Biochemist: The target is a nicotinamidase from a Spirochaetales bacterium, possibly just one domain of it. The site mixes arginines and lysines with exposed proline and aromatic rings. How does a small protein satisfy those charges while covering the greasy parts?

Target: MKAIGTTLIVVDMQYDFLEGGALAVAGATIEMAQKIERLSTLFDQVILTADDHPEDHISFETFAAHCVQNTEGAKLAITSRATVLYKGRNRETEEFSAFAQGRRINFIEGNDVYVCGVAGDYCVRQTIEDILQYAPEKRVFAIVDMIRSIDGLSYIDRDPFSGKVRFVTSEQVQKRIAFRQEE

Starting minibinder: MTKEEEYKLRYKIYSAIGDMLGAEIGRLFAEYKAAGEKDEDIAMRIETLREILIYVDALDEENLNLAFQ

Structural biologist: It offers two helices, 69 residues in all. Every structure and binding effect here comes from a prediction model, not a laboratory test. Each variant is compared with the incumbent, the best design so far.

Biochemist: Take binder Leu53 to Tyr with Leu64 to Ile, both in helix 2.

Structural biologist: The leucines rest on target Arg139 and Arg176, respectively. This variant is inferior by the score. Tyr53 adds a hydrogen bond to the target's Glu137 backbone and Ile64 reaches Phe179, so the contacts don't explain the loss.

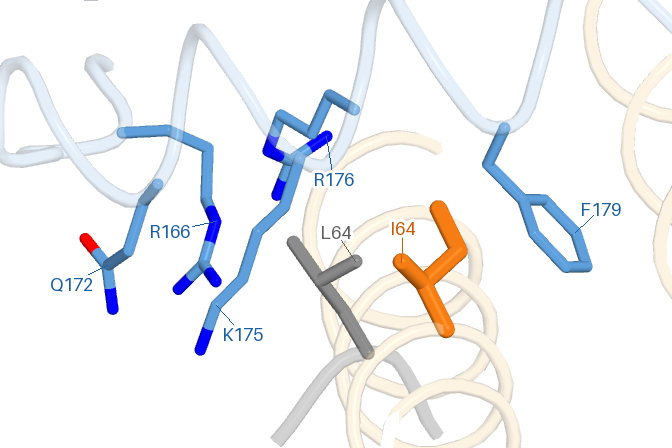
Binder Leu64 to Ile near target Arg176 and Phe179, with the old side chain gray, the new one orange and target residues blue. Here and below, any dashes link polar atoms that lie close in one sampled model; the description keeps to bonds found in a majority of the models.

Biochemist: What about binder Asp19 to Glu with Glu47 to Arg?

Structural biologist: Asp19, in helix 1, forms a salt bridge with target Arg139, and Glu47, in helix 2, with Lys164. Predicted binding is greatly reduced, and the binder cannot be placed reliably. Lengthening one acid and reversing the other's charge may disrupt both pairs.

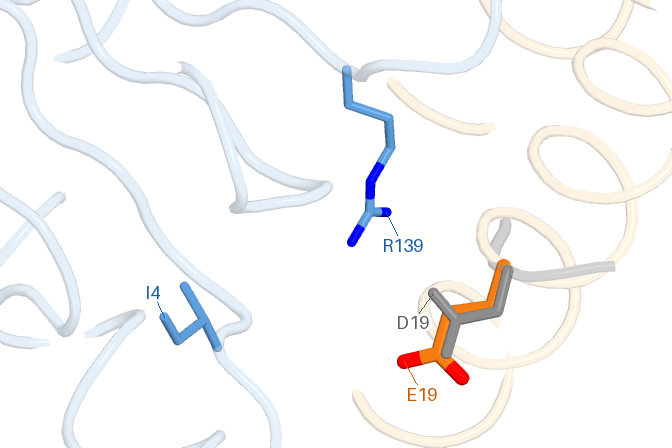
Binder Asp19 to Glu, with target Ile4 and Arg139.

Biochemist: And binder Tyr11 to Gln with Glu61 to Lys?

Structural biologist: Tyr11 lies against target Phe179 and Arg180, while Glu61 grazes Arg166. The pair is far inferior by the score, with no dependable binding geometry. Losing an aromatic ring could be responsible, as could putting lysine near arginine.

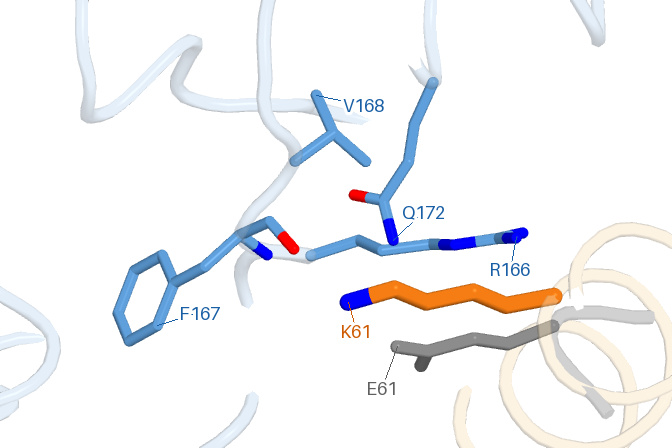
Binder Glu61 to Lys, overlaid on the earlier pose near target Arg166 and Gln172.

Biochemist: Binder Asp57 to Ser with Leu59 to Lys?

Structural biologist: Asp57 sits against target Arg166, and Leu59 has no lasting contact. Predicted binding is improved, making this the incumbent. Ser57 touches Arg139, Lys59 stays clear of the target, and binder Arg50 gains a hydrogen bond to the target's Leu132 backbone, although two salt bridges disappear elsewhere. The smaller serine may let the helix settle differently, but neither swap is tested alone.

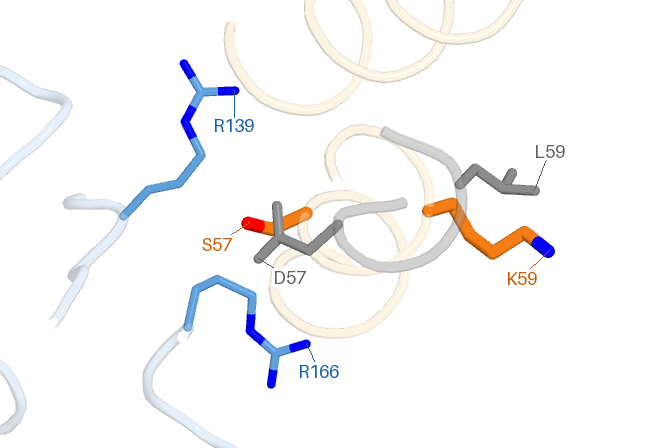
Binder Asp57 to Ser and Leu59 to Lys, with target Arg139 and Arg166.

Biochemist: Suppose the binder takes Lys12 to Ser, Ser15 to His, Arg50 to Phe and Ile54 to Thr.

Structural biologist: Lys12 touches target Phe179, Ser15 has a backbone hydrogen bond with Arg139, and Ile54 leans on Lys164. Arg50 covers Pro136 and bonds to the Leu132 and Pro136 backbones. By the score, the result is much inferior. Ser12 and His15 make new hydrogen bonds, but Phe50 only rests on Lys164 and Thr54 hardly reaches the target. Phenylalanine cannot donate arginine's hydrogen bonds, which may outweigh the gains.

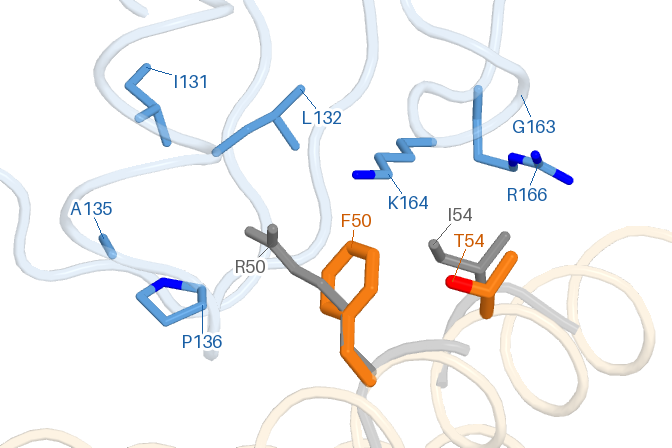
Binder Arg50 to Phe and Ile54 to Thr, with target Leu132, Pro136 and Lys164.

Biochemist: How does binder Phe29 to Ile fare with Arg50 to Met?

Structural biologist: Phe29 covers target Tyr134 and Pro136, beside the backbone that Arg50 holds. Predicted binding is sharply reduced, and the docking becomes uncertain. Both swaps plausibly weaken the same patch, one removing a flat ring and the other a hydrogen bond donor.

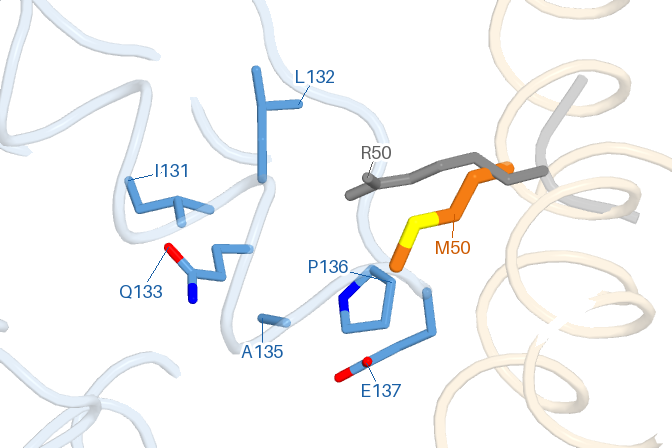
Binder Arg50 to Met, overlaid on the earlier pose near target Leu132 and Pro136.

Biochemist: Consider binder Glu47 to Asp, Ile54 to His, Asp60 to Met and Phe68 to Met.

Structural biologist: In the incumbent, Glu47 brushes target Lys164 and Ile54 lies on it. Asp60 pairs with Arg139 and Arg176, and Phe68 meets Phe179. The combination is inferior by the score. Asp47 loses contact, His54 stays on Lys164, Met60 touches Arg139 and Phe141, and Met68 shifts to Lys175. The lost salt bridges and ring contact are likely costs.

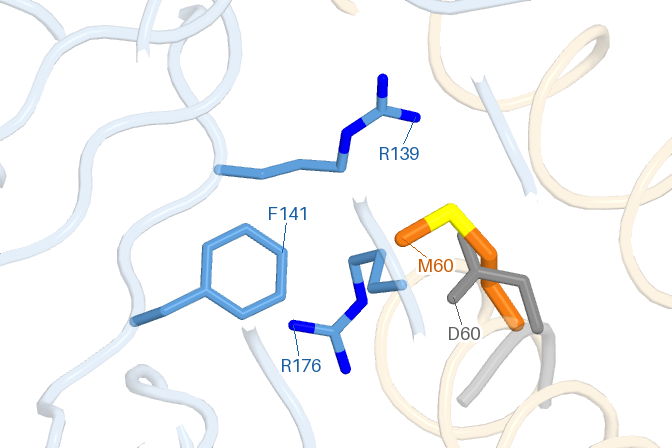
Binder Asp60 to Met, with target Arg139, Phe141 and Arg176.

Biochemist: Binder Ser57 to Gln with Phe68 to Asn?

Structural biologist: Ser57 touches target Arg139, and Phe68 touches Phe179. Here predicted binding is heavily reduced. Gln57 spans Arg139 and Arg166, Asn68 moves to Lys175, and binder Asp60 loses its bridge to Arg139. Both replacements of Phe68 abandon Phe179, suggesting that a ring suits this spot, though other swaps accompany each.

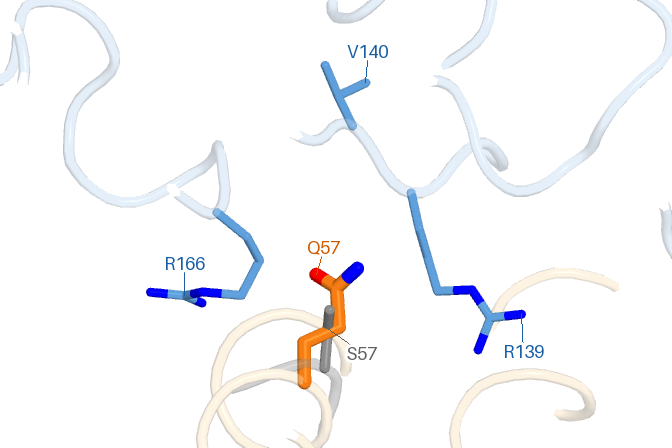
Binder Ser57 to Gln, with target Arg139 and Arg166.

Biochemist: What if binder Arg50 to Met comes with Ile54 to Gln?

Structural biologist: Arg50 holds the target backbone at Leu132 and Pro136, while Ile54 contacts Lys164. This is far inferior by the score and yields no trustworthy placement. Methionine would relieve Arg50's possible repulsion from Lys164, but the hydrogen bonds may matter more.

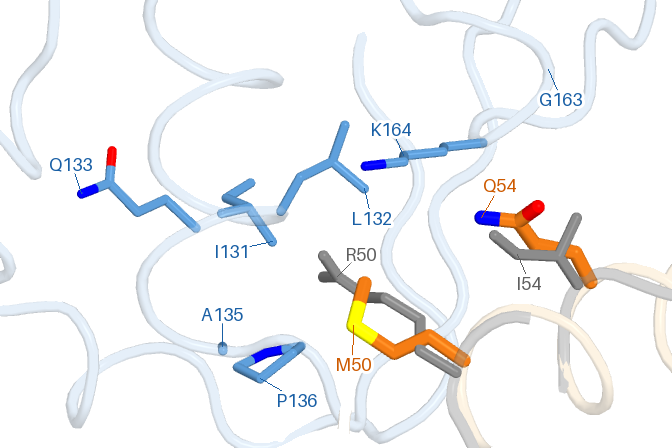
Binder Arg50 to Met and Ile54 to Gln, with target Leu132, Pro136 and Lys164.

Biochemist: And binder Gly22 to Ala with Leu64 to Trp?

Structural biologist: Gly22 skims target Glu137, and Leu64 now lies on Arg176 and Phe179. Predicted binding is markedly reduced. Ala22 still only skims, while Trp64 adds Lys175 and binder Lys8 loses Phe179. Tryptophan's bulk might disturb neighboring contacts, but the cause is unclear.

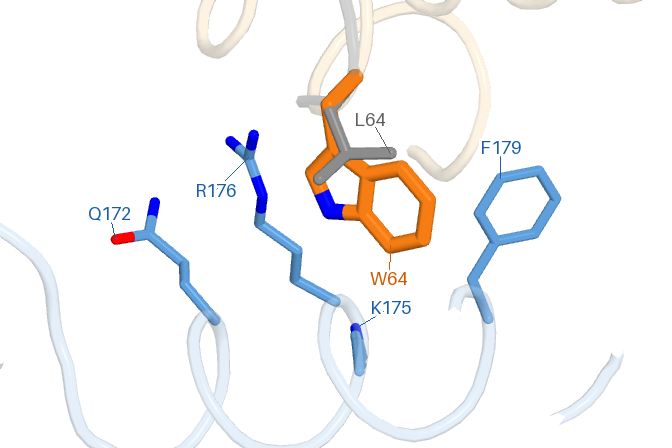
Binder Leu64 to Trp, with target Lys175, Arg176 and Phe179.

Biochemist: Binder Gly22 to Val with Glu47 to Arg?

Structural biologist: Both old residues make only glancing contact, with target Glu137 and Lys164 respectively. Predicted binding is essentially unchanged, so the incumbent stays. Val22 nestles against Asn111, Glu137 and Arg139, Arg47 has no stable partner, and binder Asp60 loses Arg139. Gains and losses may cancel. Since Arg47 is tolerated here, Asp19 to Glu looks more suspect in the earlier pairing, although the backgrounds differ.

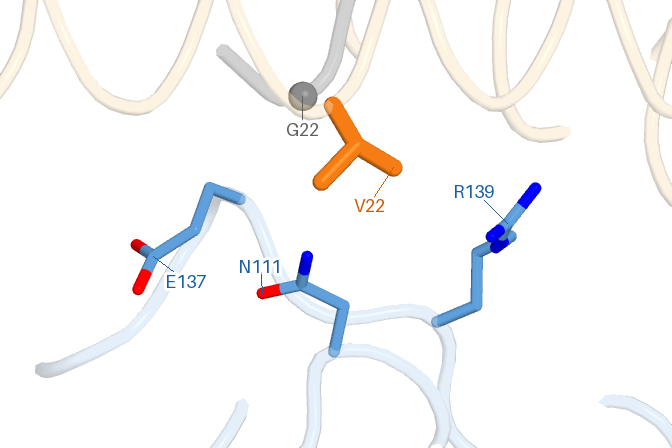
Binder Gly22 to Val, with target Asn111, Glu137 and Arg139.

Biochemist: How about binder Arg50 to Met with Asn65 to Tyr?

Structural biologist: Arg50 has its hydrogen bonds to the target backbone, and Asn65 scarcely touches Gln172. By the score this is greatly inferior, with no convincing docked arrangement. The same result with different companion swaps points toward the loss of Arg50.

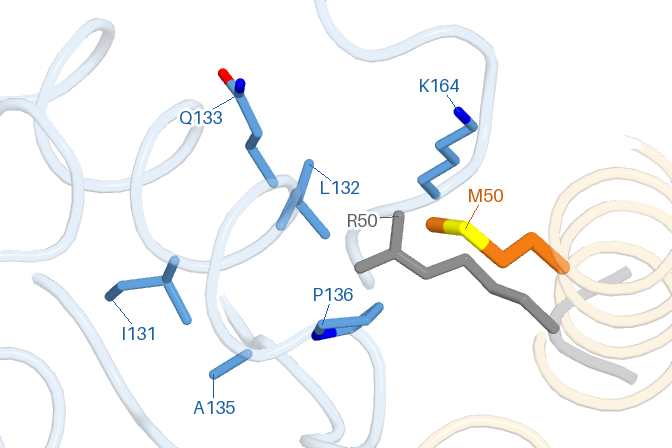
Binder Arg50 to Met, with target Leu132, Pro136 and Lys164.

Biochemist: Take binder Met44 to Ile, Leu53 to Arg, Glu61 to Asp and Leu64 to Phe.

Structural biologist: Met44 has no persistent contact. Leu53 rests on target Arg139, Glu61 on Arg166, and Leu64 on Arg176 and Phe179. The variant is superior by the score, and all four swaps enter the incumbent. Ile44 stays off the target, Arg53 hydrogen bonds to the Pro136 and Glu137 backbones, and Phe64 lies along Lys175 and Arg176. Asp61 pairs with Arg166 and Arg176, and binder Asp60 regains Arg166. Arginine suits backbone carbonyls, and a ring can cover the stems of basic residues, but the credit cannot be divided.

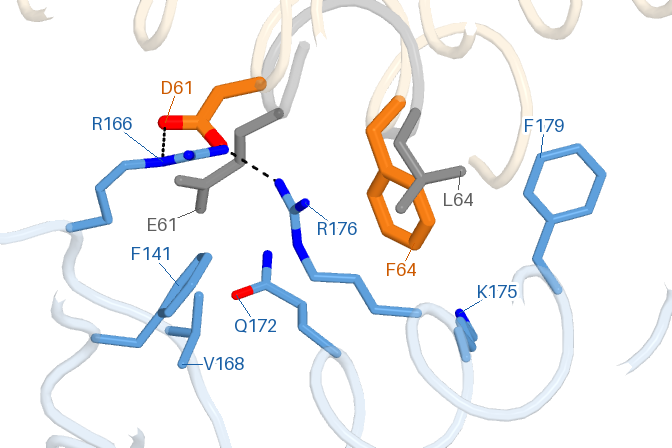
Binder Glu61 to Asp and Leu64 to Phe, with target Arg166, Lys175 and Arg176.

Biochemist: Binder Arg50 to Met with Phe64 to Arg?

Structural biologist: Arg50 now bonds to the target's Leu132 backbone and covers Pro136, while Phe64 contacts Lys175 and Arg176. Predicted binding is severely reduced, and no position for the binder is credible. Besides the loss of Arg50, the new arginine would probably face two positive neighbors.

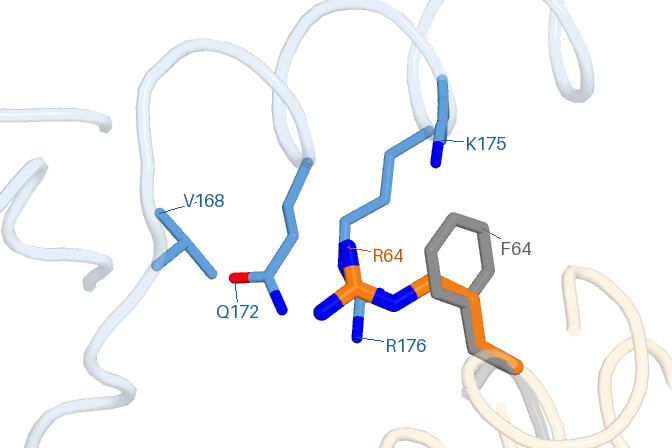
Binder Phe64 to Arg, overlaid on the earlier pose near target Lys175 and Arg176.

Biochemist: What of binder Arg53 to Leu, Ser57 to Asp, Asp61 to Glu and Phe64 to Leu?

Structural biologist: Arg53 grips the target's Pro136 and Glu137 backbones, Ser57 touches Arg166, Asp61 bridges Arg166 and Arg176, and Phe64 covers Lys175 and Arg176. Restoring these starting residues proves far inferior by the score. Asp57 forms salt bridges with Arg139 and Arg166, Glu61 keeps both bridges, and Leu64 returns to Arg176 and Phe179. Leu53, however, merely touches Arg139. Extra charge pairs apparently cannot replace the backbone bonds and the ring.

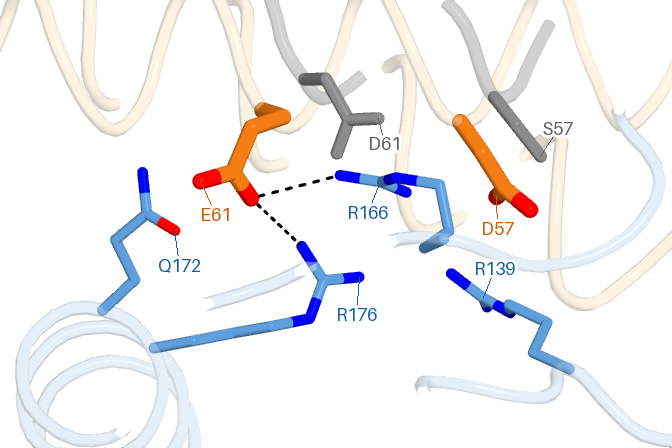
Binder Asp61 to Glu and Ser57 to Asp, with target Arg139, Arg166 and Arg176.

Biochemist: Binder Ile25 to Val with Phe64 to Val?

Structural biologist: Ile25 sits on target Pro136 and Glu137, and Phe64 on Lys175 and Arg176. Predicted binding is strongly reduced, leaving the complex poorly defined. Shrinking both side chains probably loosens two separate patches.

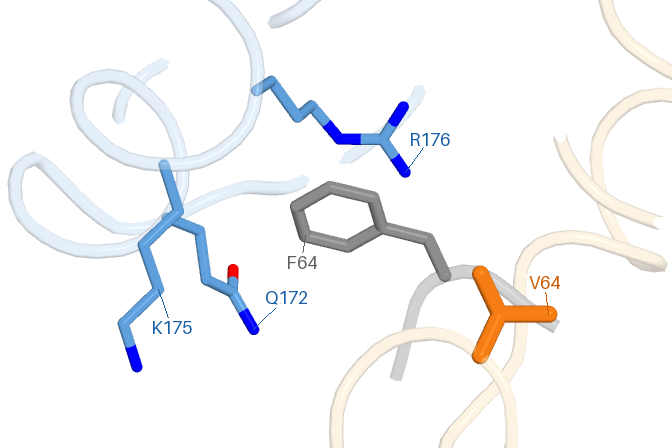
Binder Phe64 to Val, overlaid on the earlier pose near target Lys175 and Arg176.

Biochemist: And binder Ser15 to Glu with Gly22 to Val?

Structural biologist: Ser15 has its backbone hydrogen bond with target Arg139, and Gly22 just brushes Glu137. Predicted binding is improved, and both swaps are kept. Val22 again fits against Asn111, Glu137 and Arg139, plausibly filling empty space. Glu15 only grazes Arg139, Arg166 and Arg176, though its charge may complement them. Either swap could contribute.

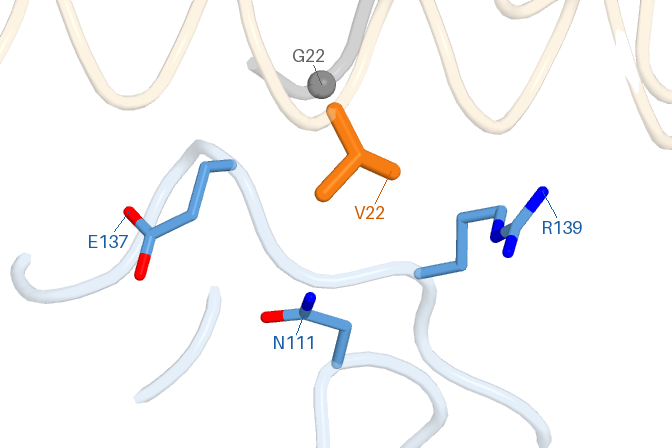
Binder Gly22 to Val, with target Asn111, Glu137 and Arg139.

Biochemist: Which design comes out best overall?

Structural biologist: That last variant, which is far superior to the start by the score and has a confidently predicted interface. It carries Glu15, Val22, Ile44, Arg53, Ser57, Lys59, Asp61 and Phe64.

Final minibinder: MTKEEEYKLRYKIYEAIGDMLVAEIGRLFAEYKAAGEKDEDIAIRIETLREIRIYVSAKDDENFNLAFQ

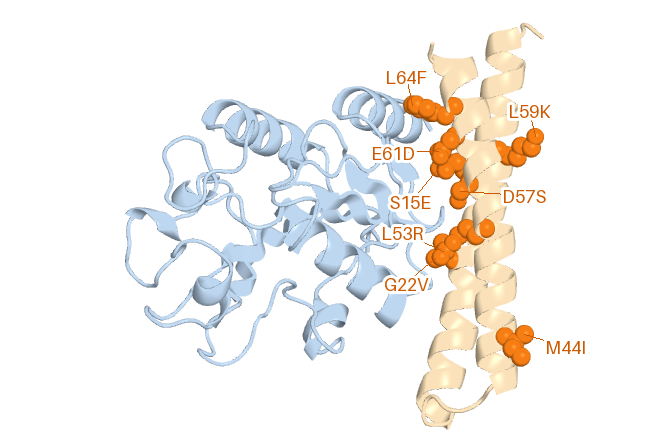
The final complex, with the target pale blue, the binder pale orange and side chains that differ from the start as orange spheres.

Biochemist: So what does this target want from a binder?

Structural biologist: Allowing that swaps always come in groups, the predictions favor binder arginines at 50 and 53, donating hydrogen bonds to the target backbone at Leu132, Pro136 and Glu137. Around them belong hydrophobic side chains: binder Val22, Ile25 and Phe29 cover the surface around target Pro136 and Glu137, and Ile54 meets Gly163.

They also favor short acids, with binder Asp19 facing target Arg139, and Asp60 and Asp61 facing Arg166 and Arg176, next to a small Ser57. Rings complete the interface: binder Tyr11 and Phe68 on target Phe179, and Phe64 along Lys175 and Arg176.

The predictions argue against replacing Arg50 with a hydrophobic residue, removing those rings, putting positive charge at 61 or 64, enlarging 64 to tryptophan, or adding salt bridges at the expense of backbone hydrogen bonds.